# Reading a nanobody's interface with a thioesterase

The surface this nanobody covers is mainly a helix, a β-strand and the loop joining them, on a thioesterase from Actinomycetes. It offers a mix of polar side chains, hydrophobic ones and exposed backbone. Every structure and binding effect described here is computed, not measured.

Target sequence: MHPDARSSWFWIPHPRRAPKFRLVCFAHAGGAATHFSALSTALPPDTELWAAQLPGRFVRHREPPPTSLPELVAQMTDVLRSAADPEVPMALLGQSFGGLLAAEVARQLEPGLPVLALAVLSASPPHLLTSIPAITREEVPDLLLRTDGGAQEILDSAEFRDVVLNRVWTDLELLRQVPVVERPTLRCPVHAIAGTHDSEIGTAEMAQWQQYTESVFTMNELPAPHLIASAHAAELSDIVTELLRADLATCWNNHPVHQTEGR

Starting nanobody: QVQLVESGGGLVQAGGSLRLSCAASGSISGAHSVGWYRQAPGKQRELVAAIYRRGIIAYADSVKGRFTLSRDNAKNTVYLQMNSLKPEDTAVYYCNVTIRRNYWGQGTQVTVSS

The two are predicted to dock like this:
Amino acid sequence: MHPDARSSWFWIPHPRRAPKFRLVCFAHAGGAATHFSALSTALPPDTELWAAQLPGRFVRHREPPPTSLPELVAQMTDVLRSAADPEVPMALLGQSFGGLLAAEVARQLEPGLPVLALAVLSASPPHLLTSIPAITREEVPDLLLRTDGGAQEILDSAEFRDVVLNRVWTDLELLRQVPVVERPTLRCPVHAIAGTHDSEIGTAEMAQWQQYTESVFTMNELPAPHLIASAHAAELSDIVTELLRADLATCWNNHPVHQTEGR
Amino acid sequence: QVQLVESGGGLVQAGGSLRLSCAASGSISGAHSVGWYRQAPGKQRELVAAIYRRGIIAYADSVKGRFTLSRDNAKNTVYLQMNSLKPEDTAVYYCNVTIRRNYWGQGTQVTVSS
Repeated sequence: MHPDARSSWFWIPHPRRAPKFRLVCFAHAGGAATHFSALSTALPPDTELWAAQLPGRFVRHREPPPTSLPELVAQMTDVLRSAADPEVPMALLGQSFGGLLAAEVARQLEPGLPVLALAVLSASPPHLLTSIPAITREEVPDLLLRTDGGAQEILDSAEFRDVVLNRVWTDLELLRQVPVVERPTLRCPVHAIAGTHDSEIGTAEMAQWQQYTESVFTMNELPAPHLIASAHAAELSDIVTELLRADLATCWNNHPVHQTEGR
Repeated sequence: QVQLVESGGGLVQAGGSLRLSCAASGSISGAHSVGWYRQAPGKQRELVAAIYRRGIIAYADSVKGRFTLSRDNAKNTVYLQMNSLKPEDTAVYYCNVTIRRNYWGQGTQVTVSS
């Protein structure tokens, strides 16, 4: 028994007594699990948010940072499988880098554990990542300034600048390991959510996530910058809740695996 | 089940126009999305144009201003008007409709000669 494995890998800001949904969230490059605090507060009582905590940062700073995307995905997948509850469908949500991470986790889970849905926020689909092939360490500050509204204060801090830049760099090295997928590999619904004020990723790029699922795809917009989950937590909660309830009623209950569940 | 049949492809000279049609065997009025994707030889399939719920419309940057997506719900048909065609528009064009599942047509070839 490893009771610390679940709590080290996932933070649960608001444990629910009888959740109907488990929403597993993955932050942007360099981001903390606490980035999802506002979303967790905004979610209805029937939804329990689990925020991923990566090794080598924040509460896990004493562990070595990840260097292998396949190993990181396998570790998180193992924890999520062992924590699975057939009475509580699991959905994944990822923002930016976290969207690609969530998609890889969903792909790994699906052969053995049904996934209710994948929501991707402000994240390029894998086949468009080739436009980020040679970002150097020296270019990371400019990237952060374009993608994170609080970046200037961080970069001006002698105390935090290098720690944050190293964390972002670690995540960029993982991002380069995302495989290019030529056809949809997911059987669960995929929901894309774009920020209309996002200068890096627009609705047309987000819409291309449609080819990564054999199931329902929806395209959604919010008047948000690149980091949607903190800037528009209440509106994001409303959209996600509506989509998950629809997925449960139409896709989840009618899927052949779920119709034979309980054998 | 919904079947999708594309028509209107063919060979056209650069600067010309084509109109693609996609007939659906069932109602598309409640669809989550209707649209067109394309795949050129050796490339991955990419979005051309799609209409989603709540008034969201997406066009690939490479086709904005030249292509127009429309639909006729009474006829369960999706259209793609393609003007000012370029050799780089050469591809197989696929109709796509999402209702309870993600449905794809078999594709129609568009070839734009220089």

Numbering is sequential along each chain rather than by an antibody scheme, and every residue named with a number above 114 is the target's. Each candidate is made from the baseline, the best design so far, and compared with it.

## Ile56→Leu

The binder's Ile56, in CDR2, lies against target strand residues Met219, Asn220 and Glu221. Does moving its branch point matter?

It does: predicted binding is weaker. Leucine keeps Met219 and Glu221 but trades Asn220 for Thr203, and the binder's Tyr52 loses its hydrogen bond to Gln210. Isoleucine's shape probably follows the strand better.

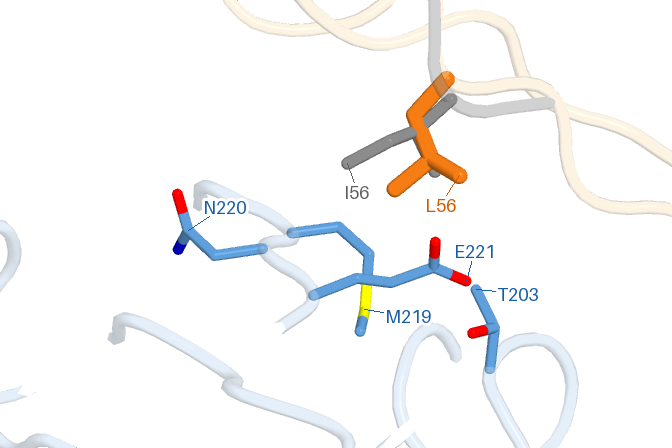
Ile56→Leu near Thr203, Met219, Asn220 and Glu221, with the old side chain gray, the new one orange and target residues blue. The close-ups each come from a single predicted structure, whose polar contacts are dashed; only those that persist from model to model count as bonds in the text.

## Ser33→Glu and Ile99→Phe

Ser33 in CDR1 hydrogen-bonds to the target's Gln210, while Ile99 in CDR3 grazes Val216. What happens when both grow?

The modelled interaction gets much weaker. No reliable binding pose emerges, so there are no new contacts to read. Glutamate may crowd Gln210, but either edit could be responsible.

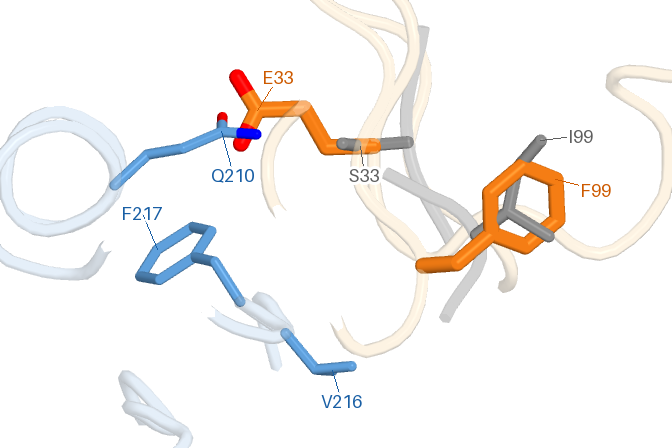
Ser33→Glu and Ile99→Phe, laid onto the baseline's pose, near target Gln210, Val216 and Phe217.

## Ala58→Met and Tyr59→Phe

In CDR2, Ala58 lightly touches Thr203, Ala204 and Ala207 on the target helix, and Tyr59 just reaches Ala204. How does lengthening one and removing the other's hydroxyl play out?

This candidate is predicted to bind more weakly. Met58 rests on Thr203 and Ala204, while Phe59 has no lasting target contact. Methionine's flexibility or the missing hydroxyl might outweigh the added packing.

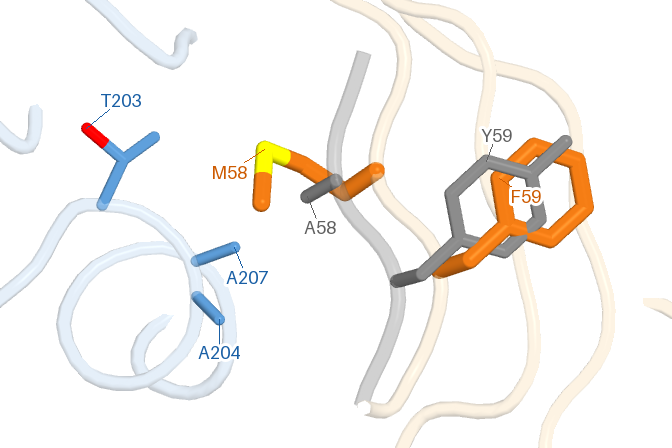
Ala58→Met and Tyr59→Phe beside target Thr203, Ala204 and Ala207.

## Tyr52→Thr

Tyr52 in CDR2 nestles against the target's Ala207, Phe217 and Met219 and hydrogen-bonds to Gln210. Can threonine, with a hydroxyl but no ring, stand in?

Predicted binding is far weaker, and the binder cannot be placed with confidence. Threonine is probably too short to cover this hydrophobic patch between helix and strand.

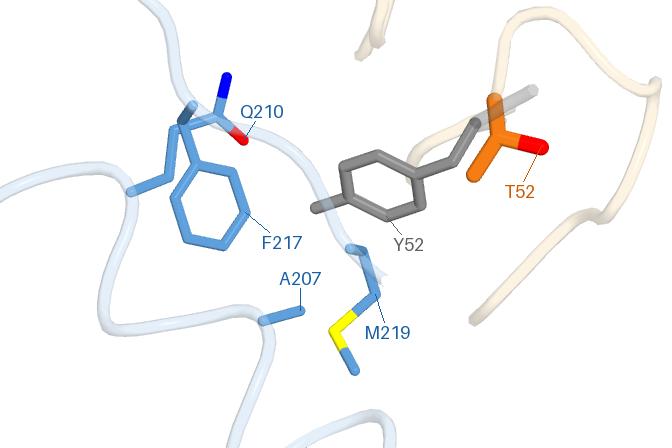
Tyr52→Thr, laid onto the baseline's pose, near target Ala207, Gln210, Phe217 and Met219.

## His32→Val

His32 in CDR1 leans on the target's Val216 and Thr218. How does a compact hydrophobic side chain fare there?

The modelled interaction becomes much weaker. Val32 only brushes Val216 and Phe217, and the Thr218 contact is gone. Histidine's reach and flat face seem to count for more than hydrophobicity.

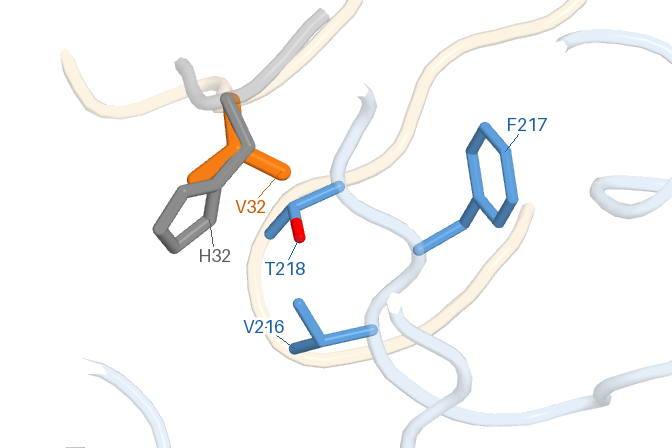
His32→Val beside target Val216, Phe217 and Thr218.

## Tyr59→Trp and Asn102→His

The binder's Tyr59 skims Ala204. Asn102 in CDR3 hydrogen-bonds to the target backbone at Gln210 and Thr213, and lies against Glu214, pairing with it backbone to backbone. What do bulkier rings at these positions bring?

They bring far weaker predicted binding, with no dependable pose. Histidine may be unable to reproduce the amide's bonding geometry, though tryptophan's share is unknown.

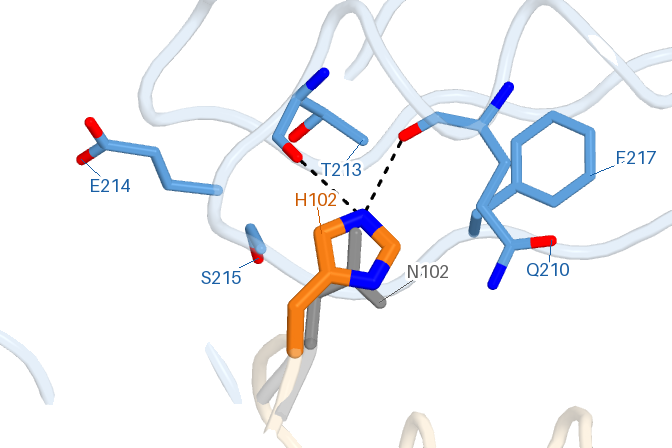
Asn102→His near target Gln210, Thr213 and Glu214.

## Tyr52→Trp

Tyrosine at binder position 52 covers Ala207, Phe217 and Met219 and bonds to Gln210. Is a larger aromatic a gain or a loss?

The candidate is predicted to bind more weakly. Tryptophan keeps all those contacts, including the hydrogen bond, but the binder's His32 loses its packing against Thr218. The wider ring may nudge neighbouring parts of the interface out of place.

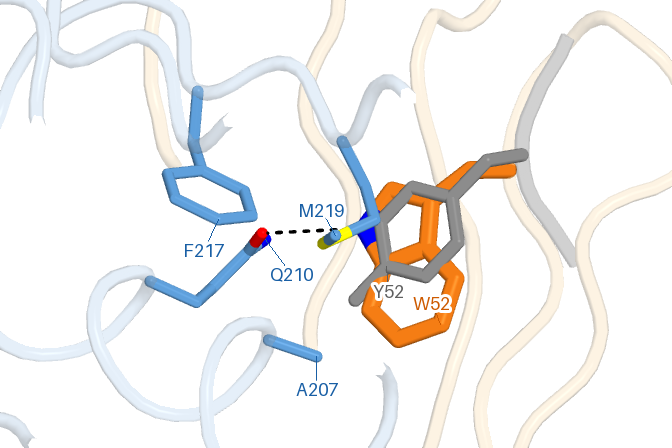
Tyr52→Trp among target Ala207, Gln210, Phe217 and Met219.

## Tyr52→Ser and Arg101→Gly

While the binder's Tyr52 occupies the hydrophobic patch, Arg101 in CDR3 makes glancing contact with target loop residues Glu214, Ser215 and Val216. What follows from shrinking both?

Binding is predicted to be much weaker. The nanobody adopts a different pose, with Ser52 against the target's Phe160 and Gly101 making no persistent contact. Losing the ring plausibly removes an anchor, and glycine may also loosen CDR3.

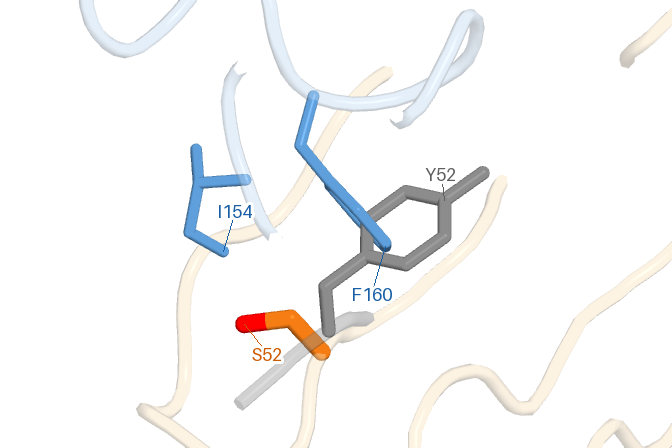
Tyr52→Ser, with the old binder laid onto the new pose, near target Ile154 and Phe160.

## Arg54→Lys and Ala58→Val

Arg54 in CDR2 forms a salt bridge with the target's Glu242, and Ala58 sits just within reach of the helix. What if lysine supplies the charge and valine adds a little bulk?

The modelled interaction gets stronger, and this candidate replaces the starting design as the baseline. Lys54 keeps the salt bridge, and Val58 settles against Thr203 and Ala204. Methionine reaches the same residues, so valine's compactness may help, but neither is tested alone.

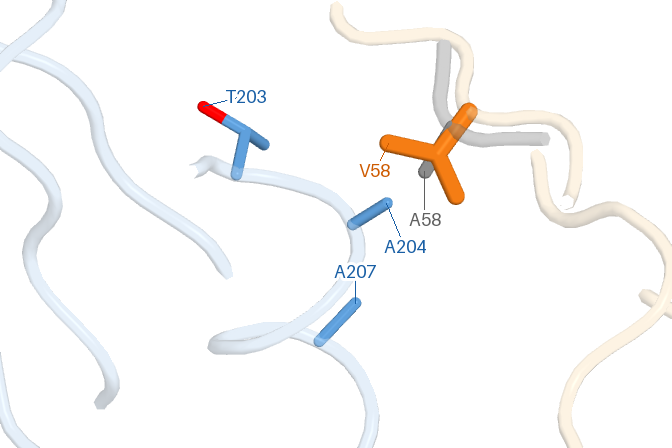
Ala58→Val beside target Thr203, Ala204 and Ala207.

## Tyr52→Leu and Arg100→Ile

The binder's Tyr52 rests on Ala207, Phe217 and Met219, and Arg100 in CDR3 faintly contacts Ser215, Val216 and Cys251. Do branched aliphatic side chains suit these sites?

Predicted binding is far weaker, and the pose is uncertain. Together with the threonine and serine results, this suggests that position 52 needs an aromatic ring, although removing Arg100 could contribute.

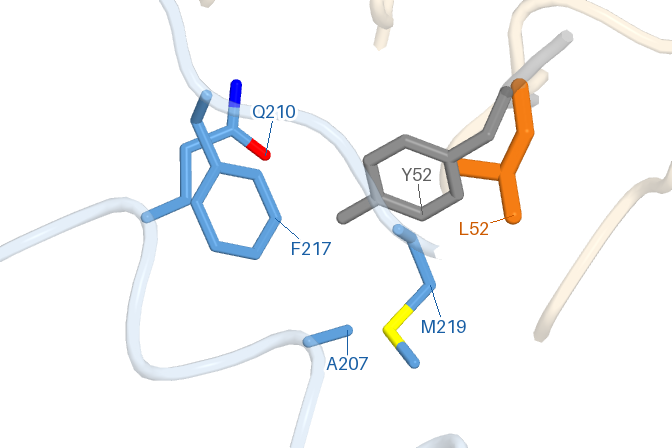
Tyr52→Leu, laid onto the baseline's pose, near target Ala207, Gln210, Phe217 and Met219.

## Arg101→Gly and Asn102→Asp

The binder's Arg101 now brushes Glu214 and Ser215, while Asn102 bonds to the backbone of both, and of Gln210 and Thr213. How does the target loop receive a more flexible, more acidic CDR3?

The modelled interaction gets much weaker, and no convincing pose is found. Aspartate's side chain cannot donate hydrogen bonds as asparagine's does, and may be repelled by Glu214. Glycine could carry its own cost.

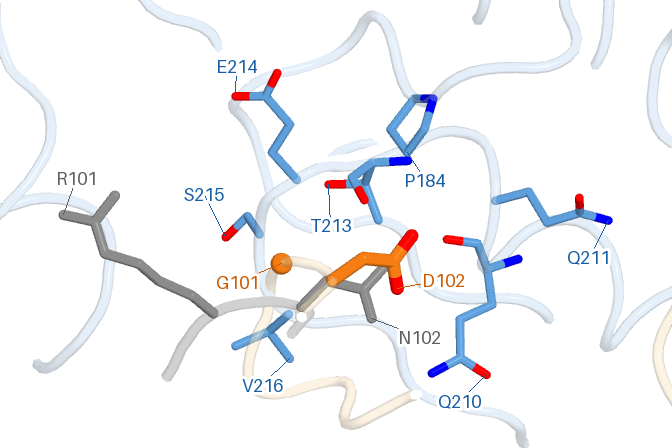
Arg101→Gly and Asn102→Asp, laid onto the baseline's pose, near target Gln210, Thr213, Glu214 and Ser215.

## Tyr52→Phe

The binder's Tyr52 offers its ring to Ala207, Phe217 and Met219 and its hydroxyl to Gln210. What happens when only the hydroxyl goes?

This candidate is predicted to bind more tightly and becomes the baseline. Phe52 keeps the packing without the hydrogen bond. Perhaps that bond does not repay the cost of taking a hydroxyl out of water, especially as Gln210 has other partners.

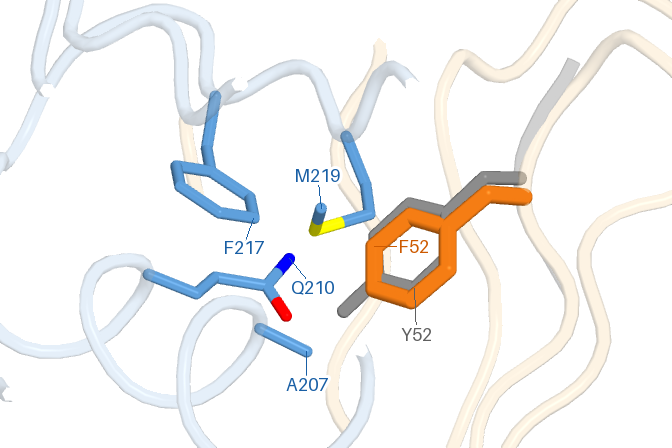
Tyr52→Phe among target Ala207, Gln210, Phe217 and Met219.

## Ser33→His and Thr98→Tyr

Ser33 in CDR1 and Thr98 in CDR3 both hydrogen-bond to the target's Gln210, and Thr98 also lies against Val216. Can polar rings take over these roles?

Predicted binding becomes far weaker, with no trustworthy placement of the binder. As with glutamate at position 33, crowding around Gln210 is plausible, but the edits cannot be separated.

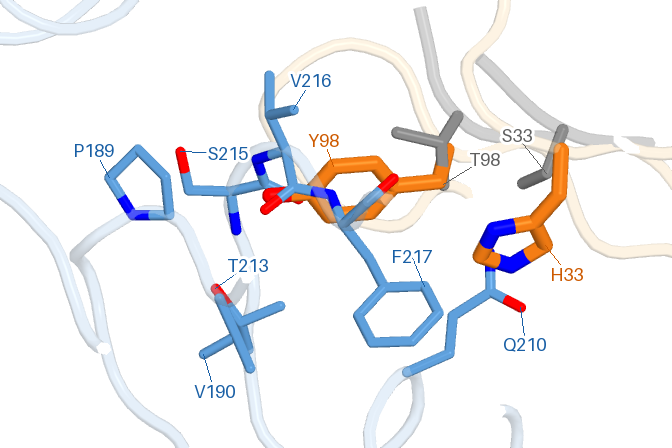
Ser33→His and Thr98→Tyr, laid onto the baseline's pose, near target Gln210, Val216 and Phe217.

## Tyr59→Ile and Asn102→Thr

The binder's Tyr59 has only marginal contact with Ala204, whereas Asn102 holds the target backbone where helix meets loop. What do β-branched replacements do?

The modelled interaction gets weaker. Thr102 retains backbone bonds with Glu214 and Ser215 and adds a bond to Ser215's backbone, but loses Gln210 and Thr213. Ile59 has no stable contact, and the binder's Trp104 stops packing against Gln211. Threonine probably lacks asparagine's reach, though Ile59 may share the blame.

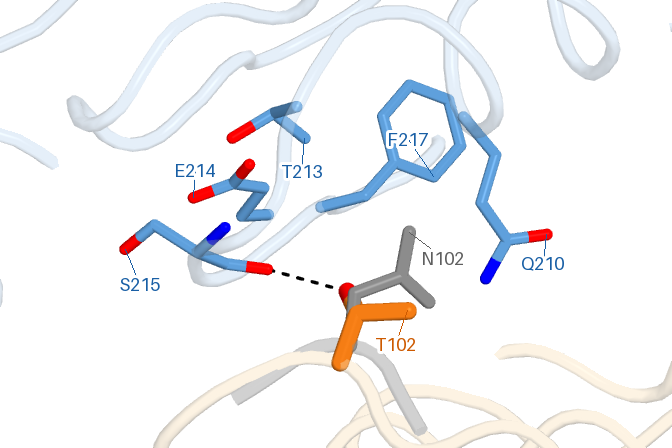
Asn102→Thr near target Gln210, Thr213, Glu214 and Ser215.

## Asn96→Thr and Thr98→Asn

In CDR3, Asn96 and Thr98 each hydrogen-bond to the target's Gln210, with Thr98 also touching Val216. What comes of swapping their side chains?

Predicted binding is stronger, and both edits are kept. Thr96 still bonds to Gln210, while Asn98 bonds to the backbone of Ser215 and Phe217 and rests against Val216 and Phe217. Elsewhere in the binder, Arg45 gains a backbone bond to Arg183 and Arg101 settles on Ser215. Ser33 loses its bond to Gln210, while Asn102 gains one but gives up its Glu214 packing and Ser215 backbone pairing. Asn98's amide, both donor and acceptor, likely suits the exposed backbone, but the credit belongs to the pair.

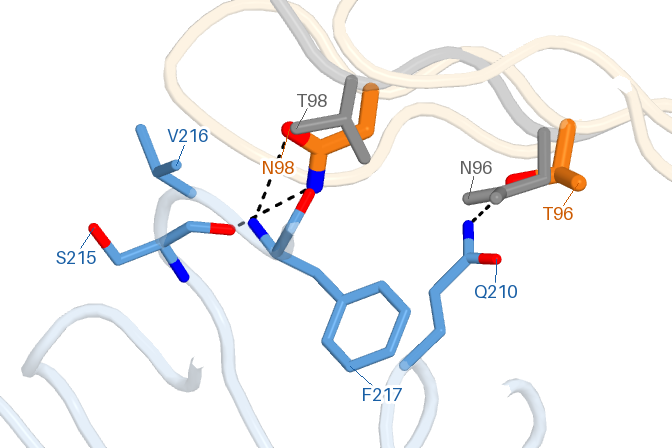
Asn96→Thr and Thr98→Asn beside target Gln210, Ser215, Val216 and Phe217.

## What this target wants

The best design overall carries Tyr52→Phe, Arg54→Lys, Ala58→Val, Asn96→Thr and Thr98→Asn. It is predicted to bind much more tightly than the starting nanobody, with a confidently modelled interface.

Final nanobody: QVQLVESGGGLVQAGGSLRLSCAASGSISGAHSVGWYRQAPGKQRELVAAIFRKGIIVYADSVKGRFTLSRDNAKNTVYLQMNSLKPEDTAVYYCTVNIRRNYWGQGTQVTVSS

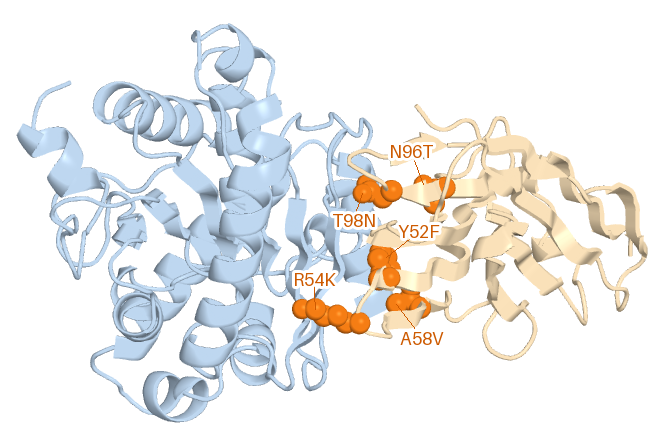
The whole final complex, with the target pale blue, the binder pale orange and side chains that differ from the start as orange spheres.

For packing, the predictions favor phenylalanine at binder position 52, over the target's Ala207, Phe217 and Met219. Around it, they favor keeping His32 and Ile56 along the strand, and placing a compact Val58 against the helix, an edit tested only alongside Lys54.

For polar contacts, they favor short hydrogen-bonding side chains: Thr96 for the target's Gln210, Asn98 for the backbone of Ser215 and Phe217, and Asn102 for Gln210 and the backbone of Thr213. The binder's framework adds support, with Tyr37 on Gln211, Leu47 on Gln208, and Gln44 and Arg45 at Arg183.

The predictions argue against removing or enlarging the ring at binder position 52, and against valine at 32 or leucine at 56. Less firmly, because those edits come in pairs, they also discourage bulky side chains at 33 and 98 and the replacement of Asn102.